Side-chain swaps in an antibody against ImmR

The starting design was an antibody Fv set against ImmR, a helix-turn-helix transcriptional regulator from Clostridium. Every structure and binding outcome here comes from computation, and none was measured.

Target: MNNINYIDIGKRIKAERERNGLTREKFSELVSISPTYLSQIELGQRHPSLPTTIKIASTLHISLDFLVYGERALNVNKDDLIDIINHAHEKDLYVLKEILTAILPSVKY

Starting design: VH: QVQLVQSGAEVKKPGASVKLSCKASGYTFTDYLINWVRQAPGQGLEWIGRILPKYDTTSYAQKFQGRATLTADESTSTAYMELSSLRSEDTAVYFCAREDIEEENFGFDYWGQGTLVTVSS VL: DIQMTQSPSSLSASVGDRVTITCRASQSIKKYLNWYQQKPGKAPKLLIYAASNLQSGVPSRFSGSGSGTDFTLTISSLQPEDFATYYCQQYYSDEETFGQGTKVEIK

Structure prediction before any mutation:
Amino acid sequence: MNNINYIDIGKRIKAERERNGLTREKFSELVSISPTYLSQIELGQRHPSLPTTIKIASTLHISLDFLVYGERALNVNKDDLIDIINHAHEKDLYVLKEILTAILPSVKY
Amino acid sequence: QVQLVQSGAEVKKPGASVKLSCKASGYTFTDYLINWVRQAPGQGLEWIGRILPKYDTTSYAQKFQGRATLTADESTSTAYMELSSLRSEDTAVYFCAREDIEEENFGFDYWGQGTLVTVSS
Amino acid sequence: DIQMTQSPSSLSASVGDRVTITCRASQSIKKYLNWYQQKPGKAPKLLIYAASNLQSGVPSRFSGSGSGTDFTLTISSLQPEDFATYYCQQYYSDEETFGQGTKVEIK
Repeated sequence: MNNINYIDIGKRIKAERERNGLTREKFSELVSISPTYLSQIELGQRHPSLPTTIKIASTLHISLDFLVYGERALNVNKDDLIDIINHAHEKDLYVLKEILTAILPSVKY
Repeated sequence: QVQLVQSGAEVKKPGASVKLSCKASGYTFTDYLINWVRQAPGQGLEWIGRILPKYDTTSYAQKFQGRATLTADESTSTAYMELSSLRSEDTAVYFCAREDIEEENFGFDYWGQGTLVTVSS
Repeated sequence: DIQMTQSPSSLSASVGDRVTITCRASQSIKKYLNWYQQKPGKAPKLLIYAASNLQSGVPSRFSGSGSGTDFTLTISSLQPEDFATYYCQQYYSDEETFGQGTKVEIK
């Protein structure tokens, strides 16, 4: 009943870490885990905790959805995004713009 | 109850290979790491490698890379370790040990009884 | 490779004694250290994980402390069943290593 693919999660972590030019030693230090735990996570040998997963995703500048589901998380209908924006409070639009502007050039799937 | 039952003692000549088994029971075999550790007579413990049976993903100590091969058979809940190009220094008791994958805190919580491998000419 | 050096290599003690065993890592391993007990002819038994956490079913006379490079296993009041060899294990690096062991013998 586990629909989470930890092999794919580990592969995405490794790929994004390497894209950022980070060794396992350096990256494990940045996310406050051991190099062994990171190696096991990248090989799918160990399930990262939710706090660890969040720290990994934030450090690599990728969404949690992308980390967990990969390209499946990218199948978002533009109309759904437009609806979210249309229902956002005017005060929140600036923050949304700043987030998207900062993130989109760096996002890699 | 969690049990790891290992295969019987082996006597080998230098240059041969040995394949040891570790049959698990009392838990979901595919959800735990199996580590292999050896102990030469009168010596301490030496880590060889680990496998997650669910995906057959392995890690090896550098000393054993290229000589040790870890495999698992889900249908029989059995882990295997093959060591090739045996030398007299490989004479040891070989243990398999279980490791939880859901916790950040590690430890080998259940161990097999050990298998003596003797390498002599 | 992270080398683990245990002290002493062996010790003799009496029932009721306080026994202290140390483990030193060649570099910081934070708290990624386990302690095992092994009796002759038996597999090791996990006592302490993450430097200081007592494994389920292990008597409270066992305790662990330390972080970084220096770690201690303490047996507050040695019992007859505690005469064994004790190993530390680091799991900080990909190359997991054990200390060479400390044998606790009856005096």

Numbering is sequential along each chain. Antibody residues are labelled heavy or light, and all others belong to the target.

The heavy chain sat on the target loop carrying Gln45, Arg46 and His47. Heavy Leu33, Arg50, Leu52, Thr57 and Ser59 surrounded Gln45, while CDR-H3 ran along Arg46 and His47, with heavy Glu99 forming a salt bridge to Arg46. The light chain met Ser34, Pro35 and Thr36, at the start of a neighbouring helix. Each design was compared with the baseline, the best one up to that point.

Swapping light Tyr92 to Ser made predicted binding go down. This CDR-L3 tyrosine had rested against Ser34 and Pro35 while its backbone hydrogen-bonded to Thr36. Serine has the same backbone, so the missing ring may have been what mattered, but the design had no reliable pose in which to check. The baseline stood.

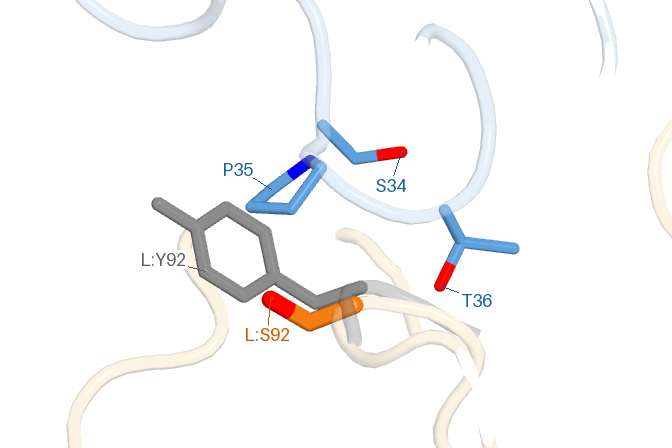
Light Tyr92 to Ser beside Ser34, Pro35 and Thr36, with the old side chain gray, the new one orange and target residues blue. The close-ups each come from a single predicted structure, whose polar contacts are dashed; the description keeps to bonds found in a majority of the models.

For heavy Phe106 to Pro, computed binding was about the same. The phenylalanine, in CDR-H3, had packed against Tyr37 and Arg46, and proline made no lasting contact. The antibody shifted, losing some contacts with Gln45 and bringing heavy Arg50 near the similarly charged Arg46. Meanwhile heavy Glu103 reached Pro48 and paired backbones with His47. Gains and losses may have cancelled, and the swap was not kept.

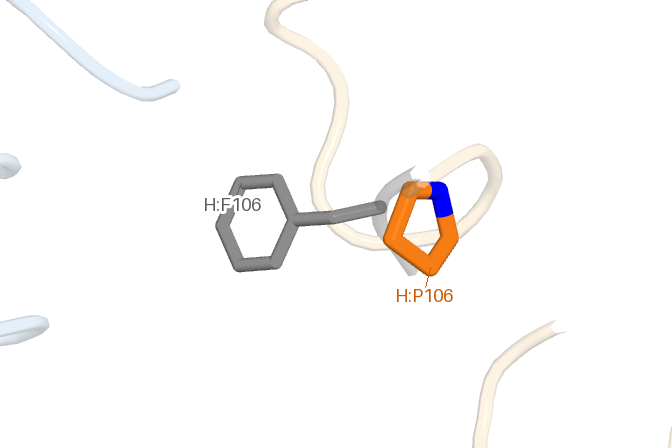
Heavy Phe106 to Pro, with the old binder laid onto the new pose and no target residue near enough to draw.

After heavy Glu103 to Trp, the modelled interface was plausibly more stable. Glutamate at this CDR-H3 position had offered only a backbone hydrogen bond to Arg46. Tryptophan kept it, packed against Pro48 and Ser49, and added a backbone-to-backbone hydrogen bond with His47, though heavy Glu99 stopped packing on Arg46. The broad ring probably covered surface that glutamate had left unused and helped seat the loop. This design became the baseline.

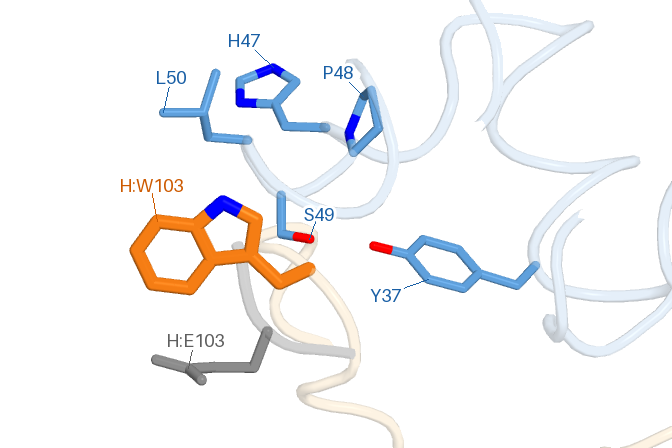
Heavy Glu103 to Trp among Tyr37, His47, Pro48, Ser49 and Leu50.

Next to that baseline, the heavy Ile101 to Asp design was predicted to bind worse. Isoleucine had lain against Gln45 and His47 and paired its backbone with His47, whereas aspartate only grazed Arg46. Heavy Glu99 gained a hydrogen bond to Gln40, but heavy Glu102 and Trp103 lost theirs to the target loop. A short, charged side chain apparently could not replace the nonpolar packing, and isoleucine stayed.

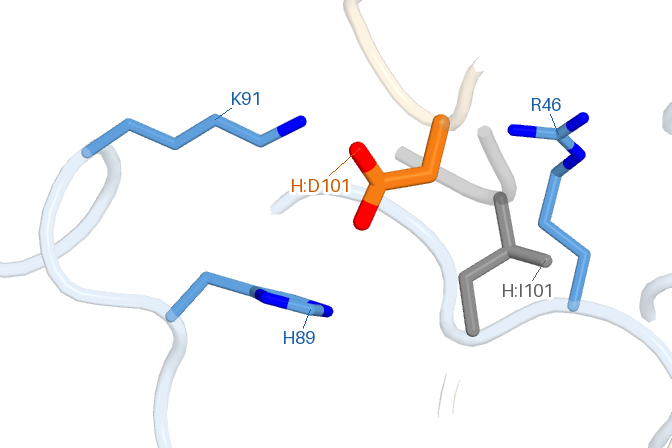
Heavy Ile101 to Asp with Arg46, His89 and Lys91, the old binder laid onto the new pose.

The light Lys30 to Arg design was expected to engage the target about as strongly as the baseline. The CDR-L1 lysine had no consistent partner, and arginine merely brushed Ser32, Ile33 and Ser34. Exchanging one long, positive side chain for another at the rim seemed to matter little, and lysine was retained.

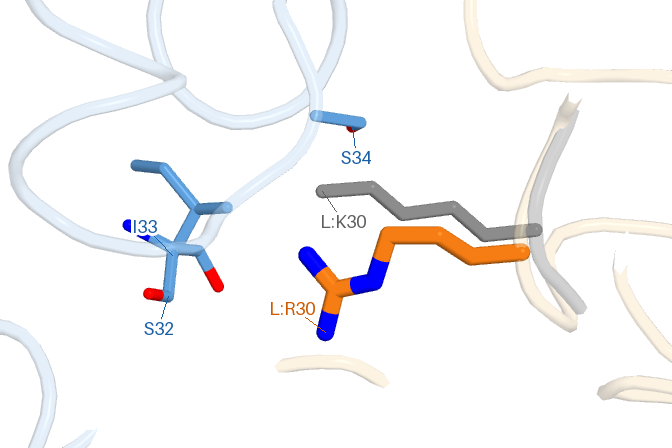
Light Lys30 to Arg near Ser32, Ile33 and Ser34.

When heavy Thr57 was changed to Ala, predicted binding stayed put. This CDR-H2 residue hydrogen-bonded to Gln45 through its backbone, which alanine did too. That probably explains why the side chain could be trimmed without cost. The baseline was unchanged.

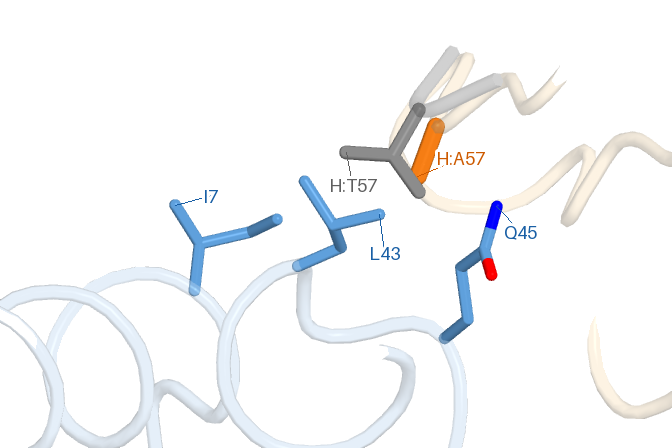
Heavy Thr57 to Ala beside Ile7, Leu43 and Gln45.

The computed result for heavy Asn105 to Glu was weaker binding. Asparagine had only skimmed Arg46, and glutamate found no stable contact despite its complementary charge. Heavy Ile101 gained packing on Arg46 and light Lys30 a salt bridge to Glu29, but heavy Trp103 lost its backbone bond to His47. Another acid in an already acidic CDR-H3 may have disturbed the loop's shape. The swap was dropped.

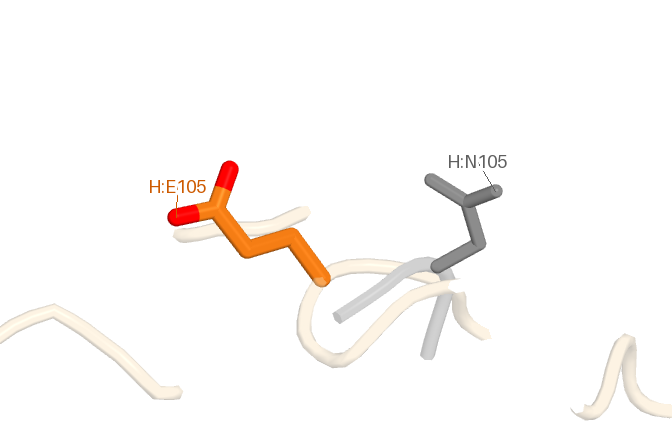
Heavy Asn105 to Glu, the old binder laid onto the new pose, with no target residue close enough to show.

With heavy Glu102 swapped to Tyr, the predicted interface was plausibly less stable. Both side chains packed on His47 and hydrogen-bonded to it, so the position itself revealed little. Heavy Thr57 gained packing on Gln45, but heavy Trp103 lost both its backbone bond to His47 and its contact with Ser49. The bulkier tyrosine may have unseated its neighbour, and glutamate remained.

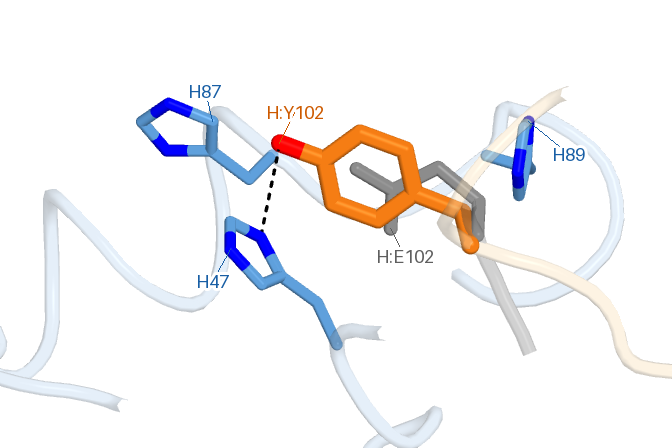
Heavy Glu102 to Tyr with His47, His87 and His89, the old binder laid onto the new pose.

Against the baseline, the heavy Phe106 to Leu design was predicted to bind far worse. Leucine held neither Tyr37 nor Arg46, both good partners for a flat aromatic ring, and heavy Trp103 lost its backbone bond to His47. Proline had also given up the ring's contacts without a penalty, so their loss alone cannot explain this result. That design had a different baseline and settled into a shifted pose, which may have compensated. Phenylalanine was kept.

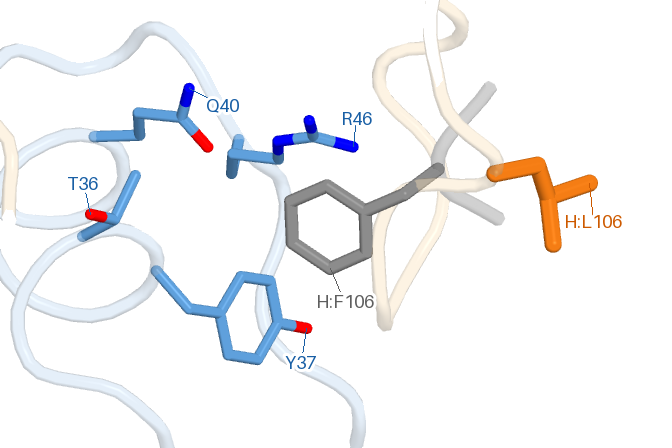
Heavy Phe106 to Leu among Thr36, Tyr37, Gln40 and Arg46.

The heavy Ile101 to Phe design engaged the modelled target much less strongly than the baseline. Phenylalanine still packed on His47 and made a backbone hydrogen bond to Arg46, but it lost isoleucine's contact with Gln45 and backbone pairing with His47. As with aspartate, heavy Glu102 and Trp103 lost their hydrogen bonds to the loop, and a salt bridge from light Lys30 to Glu29 did not make up for it. The site seemed to need isoleucine's shape as well as its nonpolar character, and the baseline held.

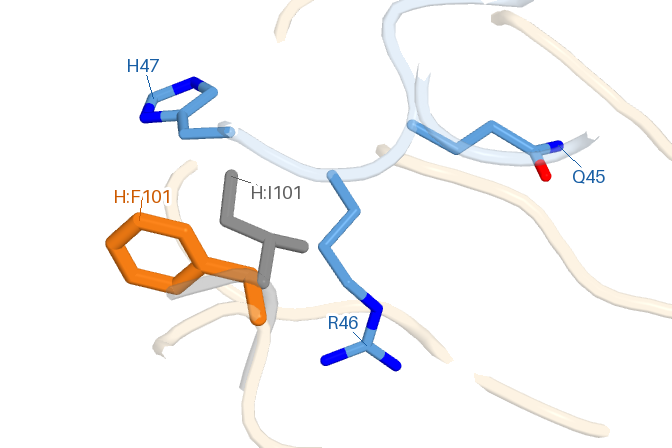
Heavy Ile101 to Phe against Gln45, Arg46 and His47.

Changing heavy Trp103 to Leu lowered predicted binding. Leucine kept the backbone bond to Arg46, but not the one to His47 or the packing on Pro48 and Ser49. Heavy Ile101 picked up Arg46 and heavy Glu104 hydrogen-bonded to Ser49, without recovering the loss. A smaller nonpolar side chain apparently lacked the ring's reach, so tryptophan stayed.

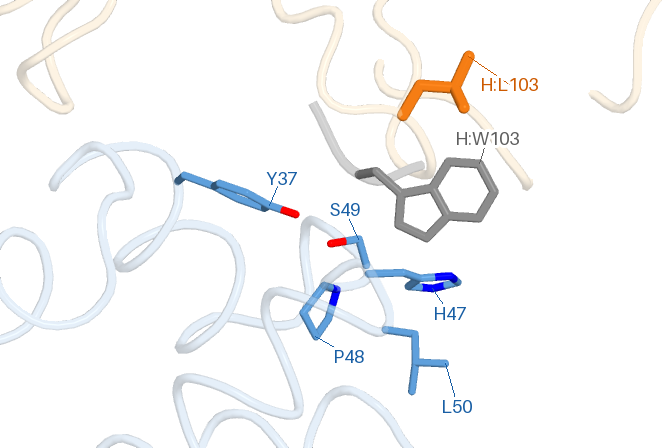
Heavy Trp103 to Leu near Tyr37, His47, Pro48, Ser49 and Leu50.

For light Tyr32 to Thr, computed binding was tighter. The CDR-L1 tyrosine had packed against Ser34, which threonine scarcely reached. These contacts do not explain the gain, although a smaller side chain might have let the light chain settle more comfortably. This design became the baseline.

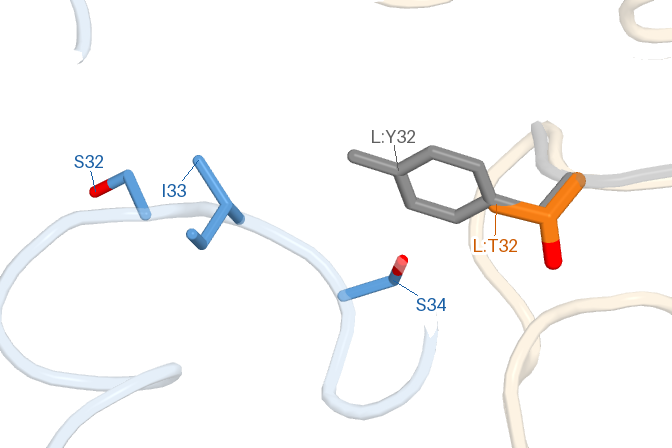
Light Tyr32 to Thr beside Ser32, Ile33 and Ser34.

After heavy Trp103 to Glu, which restored the original residue, the modelled interface was plausibly less stable. The Ser49 packing and His47 backbone bond disappeared, leaving only the bond to Arg46. Heavy Glu104 gained a hydrogen bond to Tyr37, while heavy Thr57 lost one to Leu43 and heavy Asn105 one to Arg46. Tryptophan's advantage thus persisted alongside light Thr32, and it was retained.

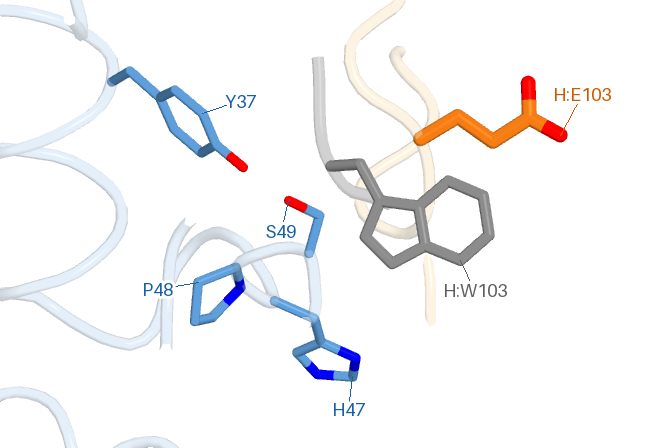
Heavy Trp103 to Glu with Tyr37, His47, Pro48 and Ser49.

Compared with the baseline, the heavy Glu104 to Leu design was predicted to bind far worse. Glutamate had packed against Tyr37, and the leucine design gave no trustworthy pose. The loop may need a polar group here, but the contacts could not establish that. The swap was set aside.

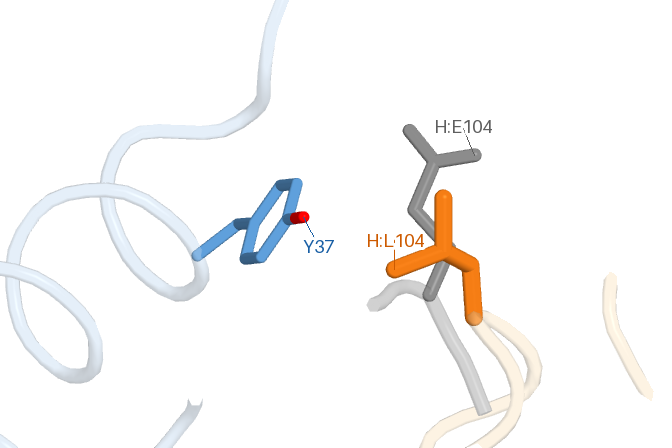
Heavy Glu104 to Leu beside Tyr37.

The heavy Arg50 to Tyr design was expected to engage the target much less strongly than the baseline. This CDR-H2 arginine had packed on Gln40 and hydrogen-bonded to Gln45, roles suited to a long, flexible hydrogen-bond donor. A rigid ring may have been unable to do both, though the pose was too uncertain to tell. Arginine stayed.

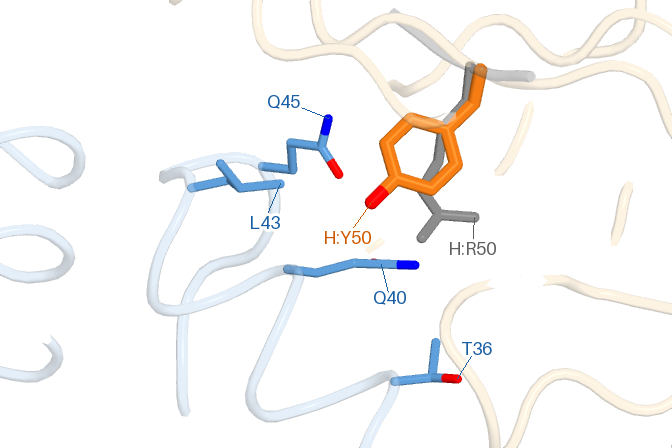
Heavy Arg50 to Tyr with Thr36, Gln40, Leu43 and Gln45, the variant laid onto the earlier design's pose.

The best design overall carried heavy Glu103 to Trp and light Tyr32 to Thr. It was predicted to bind far better than the start, with moderate confidence in its modelled interface.

Final design: VH: QVQLVQSGAEVKKPGASVKLSCKASGYTFTDYLINWVRQAPGQGLEWIGRILPKYDTTSYAQKFQGRATLTADESTSTAYMELSSLRSEDTAVYFCAREDIEWENFGFDYWGQGTLVTVSS VL: DIQMTQSPSSLSASVGDRVTITCRASQSIKKTLNWYQQKPGKAPKLLIYAASNLQSGVPSRFSGSGSGTDFTLTISSLQPEDFATYYCQQYYSDEETFGQGTKVEIK

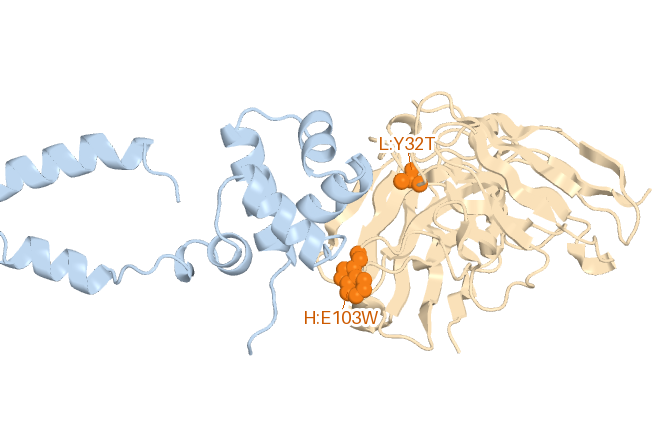
The final complex, with the target pale blue, the binder pale orange and side chains that differ from the start as orange spheres.

For this target, the predictions favor a CDR-H3 that follows Gln45 through Ser49 and hydrogen-bonds to the backbone of His47. That bond was lost in many of the poorer designs, although gaining it did not guarantee improvement. The preferred side chains were a branched, nonpolar isoleucine at heavy 101, a broad tryptophan ring at heavy 103, glutamates at heavy 102 and 104, and a neutral asparagine at heavy 105. Phenylalanine suited heavy 106, where proline was tolerated with a shifted pose.

Around that loop, the models favor arginine at heavy 50 for Gln40 and Gln45, tyrosine at light 92 beside Pro35 and Thr36, and the smaller threonine at light 32. Light 30 and heavy 57 each accepted a modest swap. The changes to avoid are extra acids at heavy 101 or 105, aromatic rings at heavy 50, 101 or 102, and leucine at heavy 103, 104 or 106.